# Mutating a minibinder against restriction endonuclease subunit S

The target was restriction endonuclease subunit S from Thiolapillus sp., possibly a single domain of it.

Target sequence: MEGKQPEGMTEEIAALFPDRLVDSELGMIPEGWEYKALGDMINIFDSKRIPLSRSQRKARQGKYPYYGATSIMDYVDDYIFDGVYVLIGEDGSVKKPDGTPFLQYVSGKIWVNNHAHVIQGKRLVTSEYIYLFLSRFNIGPFITGAVQPKLNQGNLKLIPIISPDDK

Starting binder sequence: MEEEKKFDKQFIKIMIKELIELIEELIKLKKKKKAGKLTKEDIKNIKTKIAIAYFLFRQYSDKDPSFSKLMKKLFKIMIKLLKKL

Predicted starting complex, target first:
Amino acid sequence: MEGKQPEGMTEEIAALFPDRLVDSELGMIPEGWEYKALGDMINIFDSKRIPLSRSQRKARQGKYPYYGATSIMDYVDDYIFDGVYVLIGEDGSVKKPDGTPFLQYVSGKIWVNNHAHVIQGKRLVTSEYIYLFLSRFNIGPFITGAVQPKLNQGNLKLIPIISPDDK
Amino acid sequence: MEEEKKFDKQFIKIMIKELIELIEELIKLKKKKKAGKLTKEDIKNIKTKIAIAYFLFRQYSDKDPSFSKLMKKLFKIMIKLLKKL
């Protein structure tokens, strides 16, 4: 177990990782890697979100999904975003019993209200990586409000995301 | 549980999508090398992306042997392509 390379791994891939994991404040990580603030690794599109009332949606029914904090709430006649995005619940239902966030991996032409953050990965970090990482991450320490729990944009940006050394 | 299976299924789907996109990028970088335009930055960036994907794969591989077998094949293809850069 100690010093054993994972099966199917070549020396080239192994050279990208240390031979061992080391303990950190947020769990086991490869030696030489570090946590960076999520805000530095994503673009946030929250300012483009537009909430629509139920009556507004009834007047504008169509084929494009209208997303809320955890799910599609309706279908509307227009879209705000066209591409691949990760949606993260901001208020209402913000974390699951295991501490992980409500996440939606969405693509195509969509509308998003003001109850989910809208993000994409940038630079070396893909939106797929962001989704996969956050799906396993305990966001409990980043939630505010005892009565109305919220993952606000400021705390979202502070979530540590693991990154290889920038060598 | 049914919800847990759906989550694992979506995670697998997105991981496969990520790995396929990395393979496509490696193919583009091979063409860039033939054109004499491949940079050290290009190589560093793709190695970093592959390392991140592999780290995520390792976190999941212990939970699904069938997924682990498929992912190992995809990483093997990526390694072969990376060696040609």

All structures and outcomes described here were predicted by computation, and none was measured in an experiment.

## Trial 1: F11I, L56R and Y60F

With F11I, L56R and Y60F, predicted affinity fell below that of the starting design, which remained the reference (the best design so far). Originally, binder Phe11 lay against target Leu132, binder Leu56 against Tyr129 and Leu132, and binder Tyr60 against Arg136. The variant could not be placed reliably, so its contacts were unknown. Putting a charged arginine on a hydrophobic patch was one plausible cause.

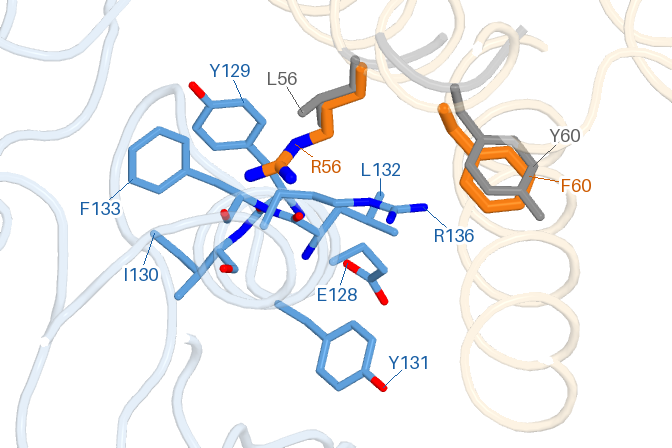
L56R and Y60F laid onto the earlier pose near target Tyr129, Leu132 and Arg136, with old side chains gray, new ones orange and target residues blue. Only one of the repeated predictions is pictured each time, with dashes for its possible hydrogen bonds; only those that persist from model to model count as bonds in the text.

## Trial 2: F11D

F11D alone was predicted to be damaging and was not kept. It replaced the helix 1 ring that touched target Leu132 with a short, charged side chain, and again no dependable binding arrangement emerged. The starting interface, at least, may have relied on that hydrophobic contact.

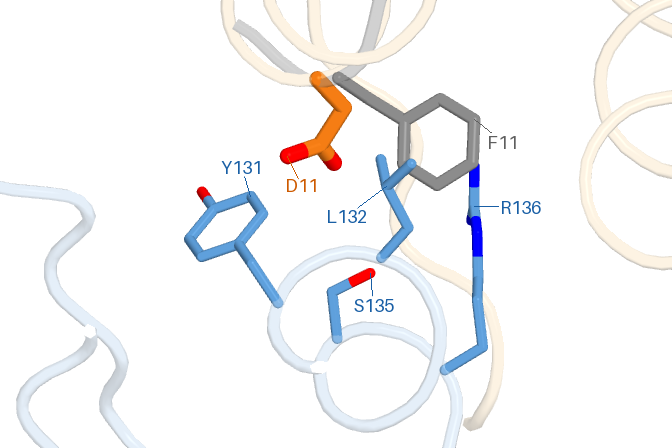
F11D laid onto the earlier pose, beside target Tyr131, Leu132, Ser135 and Arg136.

## Trial 3: I52M

I52M increased predicted affinity greatly, and the variant became the reference. In binder helix 2, isoleucine had touched target Tyr129 and Pro164. Methionine kept both and also reached Trp33 and Val125, while binder Phe75 gained a contact with target Ile13. The longer, unbranched side chain probably filled a hydrophobic recess that the stiffer isoleucine could only partly occupy.

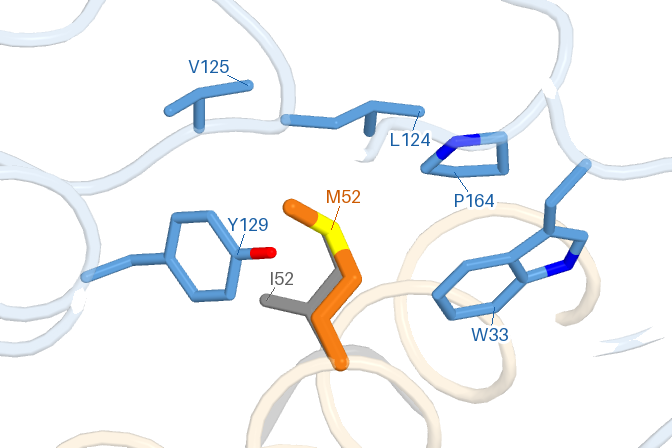
I52M among target Trp33, Leu124, Val125, Tyr129 and Pro164.

## Trial 4: F55W

F55W was predicted to be tolerated but offered no gain, so the reference stood. In helix 2, phenylalanine had rested on target Ile29, Pro30 and Ile162. Tryptophan gave up Ile29 and picked up Phe17 and Trp33. The site appeared to have room for a larger ring, with the gains perhaps offsetting the loss.

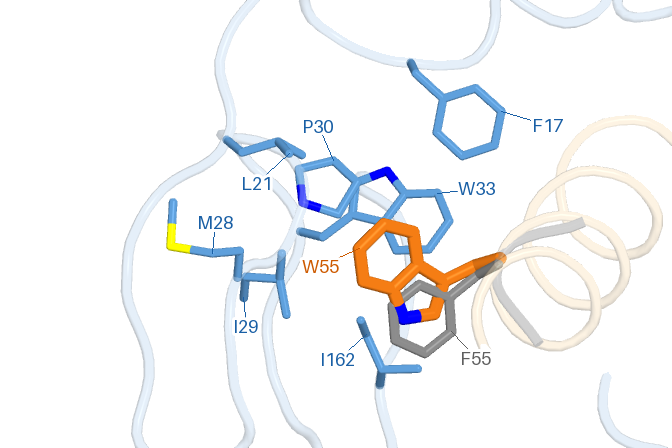
F55W with target Phe17, Ile29, Pro30, Trp33 and Ile162.

## Trial 5: I50A, Y60E and L82H

The combination of I50A, Y60E and L82H was inferior by the score and was dropped. Binder Glu60 formed a salt bridge with target Arg136, where tyrosine had simply packed. However, binder Ala50 lost the isoleucine's contact with target Leu16 and only grazed Phe17, and binder His82 lost the leucine's light touch on Leu16. Binder Phe75 also left target Ile13. The lost hydrophobic packing may have outweighed the new charge pair.

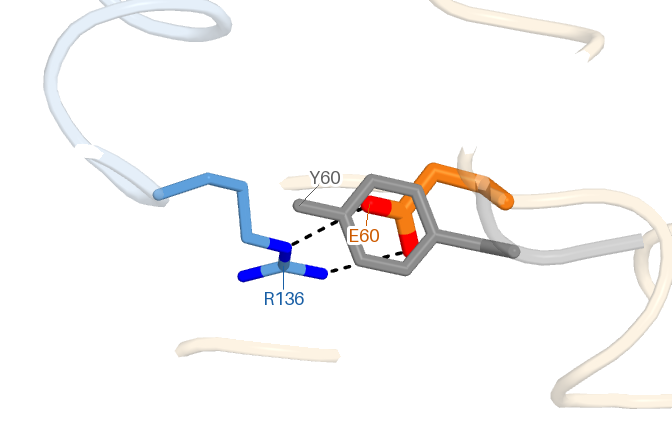
Y60E beside target Arg136.

## Trial 6: K47L, Q59E and K76R

Predicted affinity fell steeply with K47L, Q59E and K76R, and none was retained. Binder Lys47 had lain along target Leu16 and binder Lys76 along Met9, whereas binder Gln59 had no consistent partner. Lysine's hydrocarbon stem can pack against such hydrophobic residues. Because the variant's placement was uncertain, its contacts could not explain the loss.

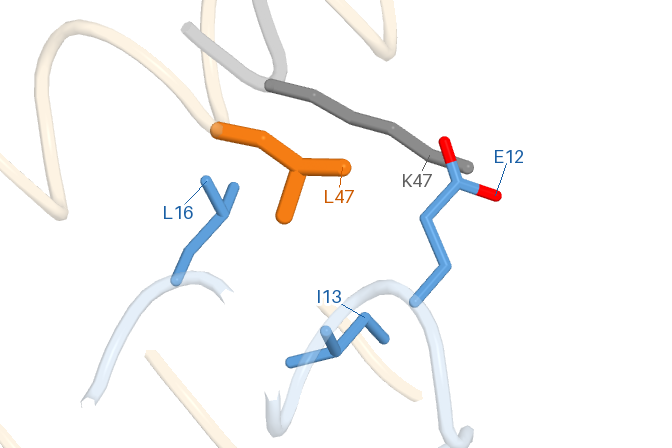
K47L near target Glu12, Ile13 and Leu16.

## Trial 7: F55Y, Q59F and F75Y

Together, F55Y, Q59F and F75Y were expected to hurt, leaving the reference unchanged. Binder Tyr55 exchanged target Ile29 for Trp33, binder Tyr75 added target Met9 to Ile13, and position 59 still lacked a stable partner. Binder Phe11 also reached target Ser135, and binder Lys17 hydrogen-bonded to target Tyr105. These gains did not explain the decline, although burying new hydroxyl groups among hydrophobic residues may have carried a cost.

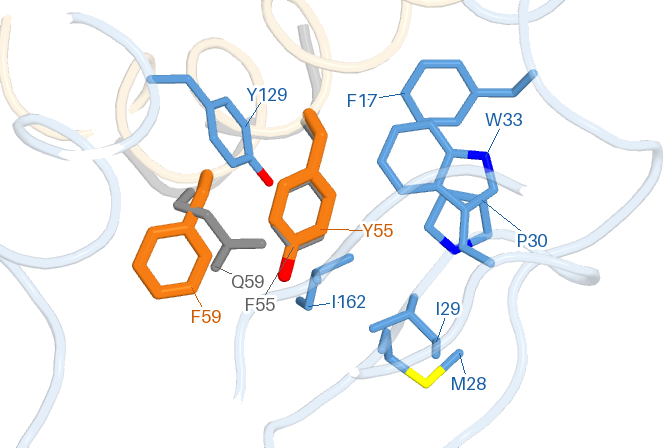
F55Y and Q59F with target Ile29, Pro30, Trp33, Tyr129 and Ile162.

## Trial 8: E2N

E2N left predicted affinity about the same and was not adopted. Neither side chain at this position in the binder's N-terminal loop engaged the target consistently, which fitted the neutral result. Binder Lys76 lost its contact with target Met9 at no evident cost.

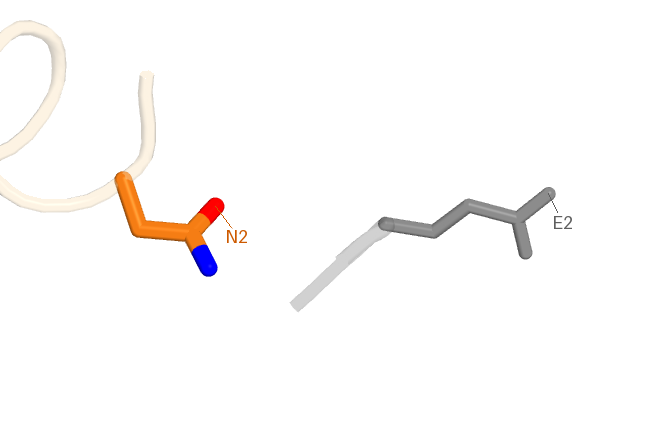
E2N with the old binder laid onto the new pose and no target residue near enough to draw.

## Trial 9: E4D, E18F and E21N

The variant carrying E4D, E18F and E21N was far superior by the score and became the reference. In helix 1, binder Glu18 and Glu21 had both sat near the like-charged target Glu128. Phe18 gave up a hydrogen bond to target Thr126 but lay against Glu128, Tyr129 and Leu132, while Asn21 just brushed Glu128. Binder position 4 still made no lasting contact.

Relief of charge repulsion and new aromatic packing probably outweighed the losses, which included the salt bridge from binder Lys17 to target Glu128. The share of each mutation could not be separated.

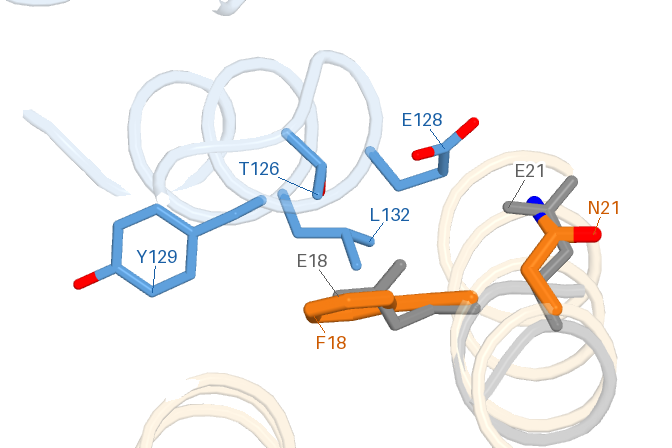
E18F and E21N beside target Thr126, Glu128, Tyr129 and Leu132.

## Trial 10: F11T, K17L and F18Y

Predicted affinity hardly moved with F11T, K17L and F18Y, so the reference stayed. Binder Leu17 kept the contact with target Tyr105, and binder Tyr18 kept the phenylalanine's partners. Binder Thr11 only skimmed the surface where Phe11 had met target Leu132 and Arg136. This suggested that the ring at position 11 was dispensable in this background.

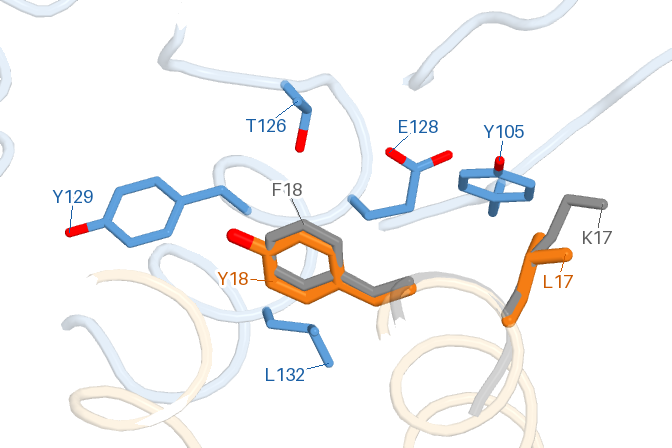
F18Y and K17L with target Tyr105, Glu128, Tyr129 and Leu132.

## Trial 11: F18K, N45W and Y60W

As a set, F18K, N45W and Y60W were predicted to be severely damaging and were discarded. Binder Lys18 made only glancing contact with target Thr126 and Leu132, in place of the ring's packing on Glu128, Tyr129 and Leu132. Binder Trp45 kept target Leu124 and added Asp166, and binder Trp60 stayed on Arg136. Among other changes, binder Met52 lost target Val125. Removing the ring at 18 was a likely contributor, though the bulky tryptophans could also have disturbed the fit.

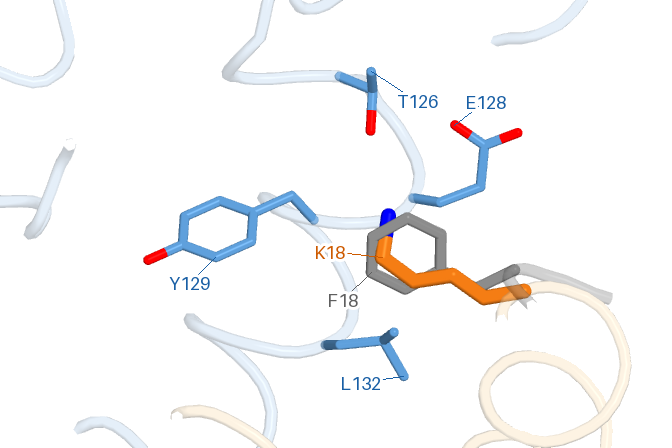
F18K near target Thr126, Glu128, Tyr129 and Leu132.

## Trial 12: F11D, I14V and Y60V

Predicted affinity rose with F11D, I14V and Y60V, and all three entered the reference. Binder Val14 retained target Tyr105, Glu128, Tyr131 and Leu132, binder Val60 retained Arg136, and binder Asp11 touched the target only lightly. In the binder's loop, Phe7 gained target Leu132 and Arg136, and the Lys5 backbone hydrogen-bonded to Arg136. Some contacts vanished, including that of binder Phe18 with target Leu132.

Smaller side chains may have let the loop take over Phe11's former partners. F11D had been expected to hurt in trial 2, so its effect may have depended on the surrounding sequence, or its companions may have covered its cost.

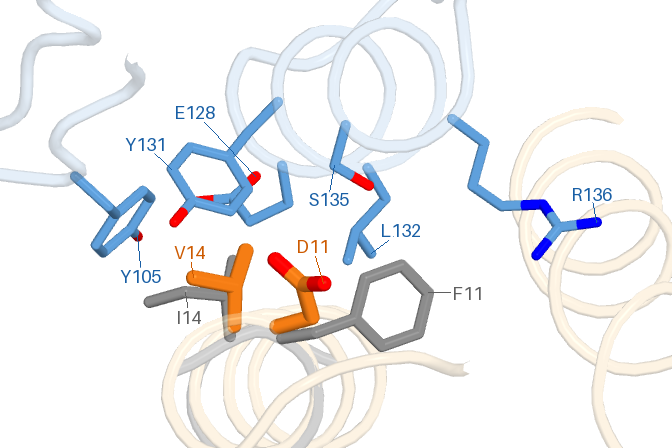
I14V and F11D with target Tyr105, Glu128, Tyr131, Leu132 and Arg136.

## Trial 13: M15H, K49R and I79M

M15H, K49R and I79M were about level with the reference by the score and were not carried forward. Binder His15 stayed on target Leu132 and added a hydrogen bond to Arg136. Binder Arg49 kept target Leu124, while binder Met79 lost Ile13. The binder's loop lost the polar links from Lys5 to target Asp98 and Arg136, along with the contact from Phe7 to Leu132. Gains and losses may have cancelled.

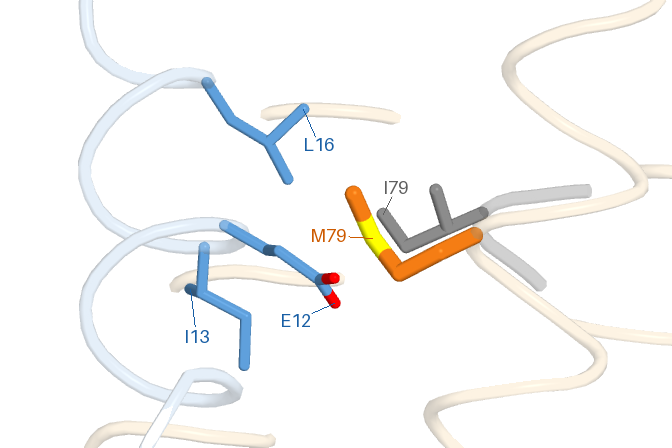
I79M beside target Glu12, Ile13 and Leu16.

## Trial 14: K49E, M71V and K73R

K49E, M71V and K73R decreased predicted affinity and were set aside. Binder Glu49 touched target Val125 as well as Leu124, while positions 71 and 73 in helix 3 had no regular partner before or after. The binder shifted: its Phe18 and Leu22 met target Val125, but its Asn45 and Thr48 left Leu124, and its Ala51 left Trp33. The charge reversal at 49 might have prompted this shift, but it was not tested alone.

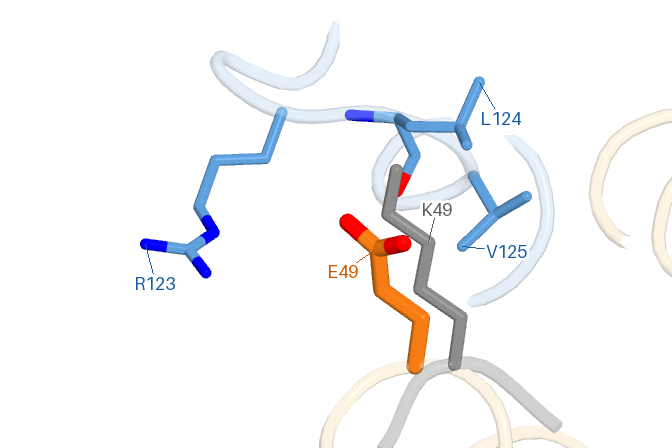
K49E near target Arg123, Leu124 and Val125.

## Trial 15: Q10V, N45F and V60L

The variant with Q10V, N45F and V60L was inferior by the score, so the reference held. Binder Val10 sat more firmly on target Tyr131, binder Phe45 added Arg123 to Leu124, and binder Leu60 remained on Arg136. Meanwhile, binder Ala51 lost target Trp33, and binder Gln59 lost a hydrogen bond to Arg136. The added hydrophobic contact may have come at the expense of how helix 2 was seated.

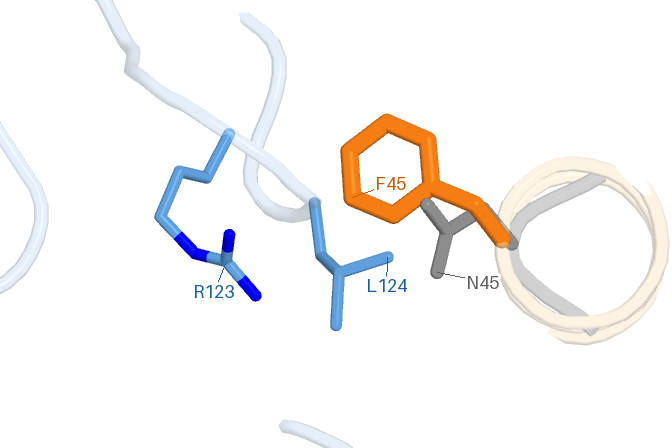
N45F beside target Arg123 and Leu124.

## Trial 16: F7A, F18I and A51M

F7A, F18I and A51M were together expected to hurt badly and were rejected. Binder Ala7 lost the ring's contacts with target Leu132 and Arg136, and binder Ile18 kept Glu128 but lost Tyr129. Binder Met51 touched target Leu16 and Phe17, where alanine had met Phe17 and Trp33. Although binder Gln10 gained contacts, binder Asn45 and Thr48 left target Leu124. Both the missing rings and crowding at 51 were plausible causes.

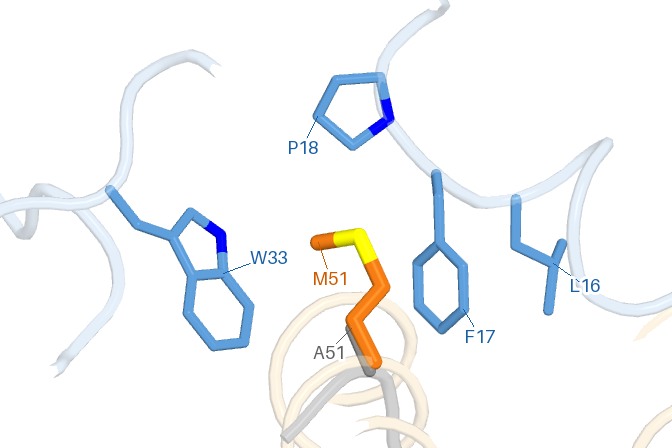
A51M with target Leu16, Phe17, Pro18 and Trp33.

## Trial 17: N21H, A51L and M52I

Predicted affinity decreased sharply with N21H, A51L and M52I, and the reference was retained. Binder His21 preserved the asparagine's hydrogen bond to target Glu128. Binder Leu51 added target Pro30, but binder Ile52 lost Leu124 and Val125, and binder Phe55 lost Ile162. The result agreed with the preference for methionine in trial 3, though extra bulk at 51 may also have pushed the helix outward.

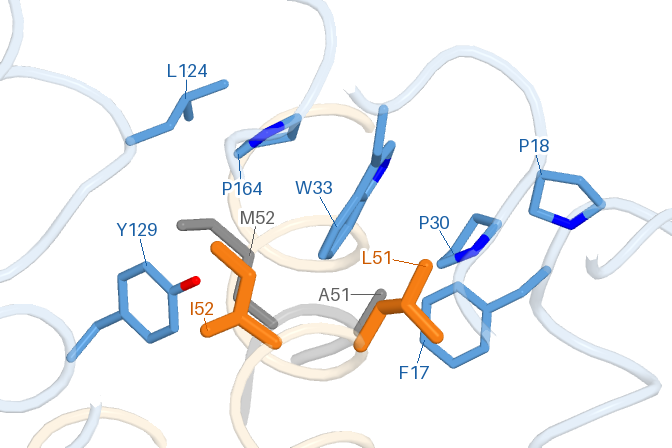
M52I and A51L among target Phe17, Pro30, Trp33, Leu124, Tyr129 and Pro164.

## Trial 18: Q10E, K49R and K72D

Q10E, K49R and K72D were predicted to be tolerated, without a gain, and were not kept. Binder Glu10 still grazed target Tyr131, binder Arg49 stayed on Leu124, and binder Asp72 lost only a faint contact with Met9. Binder Ala51 also lost target Trp33. The charge changes probably lay too near the edge of the interface to matter.

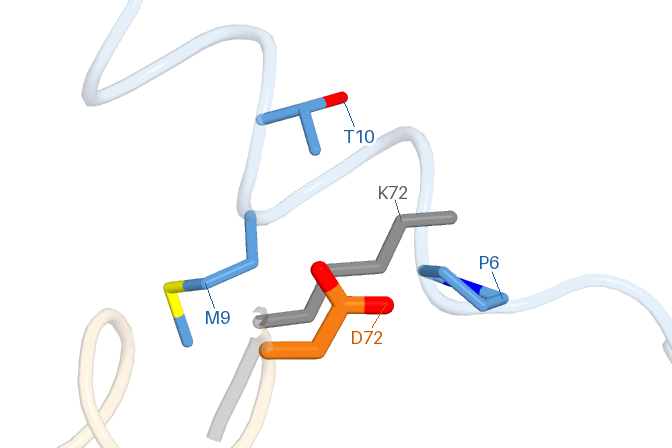
K72D near target Pro6, Met9 and Thr10.

## The final design

The best design came from trial 12 and was far superior to the start by the score, with a confidently predicted interface. It carried E4D, F11D, I14V, E18F, E21N, I52M and Y60V.

Final binder sequence: MEEDKKFDKQDIKVMIKFLINLIEELIKLKKKKKAGKLTKEDIKNIKTKIAMAYFLFRQVSDKDPSFSKLMKKLFKIMIKLLKKL

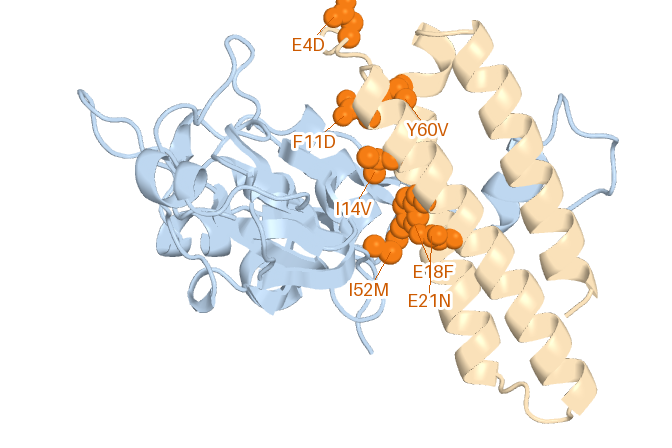
The whole final complex, with the target pale blue, the binder pale orange and side chains that differ from the start as orange spheres.

## What this target wants from a binder

The predictions favored a hydrophobic helix 2 centered on binder Met52, which reached target Trp33, Leu124, Val125, Tyr129 and Pro164. This was the only gain traced to a single mutation. Around it, the best binder kept a small Ala51, an aromatic residue at 55 (tryptophan was also tolerated) and a hydrophobic Leu56. Binder Ile50, Tyr54, Phe75, Ile79 and Leu82 covered the target patch around Ile13 and Leu16.

On helix 1, the predictions favored phenylalanine or tyrosine at 18 and a neutral hydrogen-bonding residue at 21, both facing target Glu128. Smaller residues at binder positions 11, 14 and 60 were favored as a group, with binder Lys5 and Phe7 engaging target Arg136.

The predictions argued against acidic residues at binder positions 18 and 21, enlarging Ala51, returning to isoleucine at 52, removing the rings at 7 and 18, and thinning the packing on target Leu16. Most of these cautions were inferred from combined mutations. Extra contacts alone did not ensure higher predicted affinity, so the favored side chains seemed to be those that fitted without unsettling their neighbors.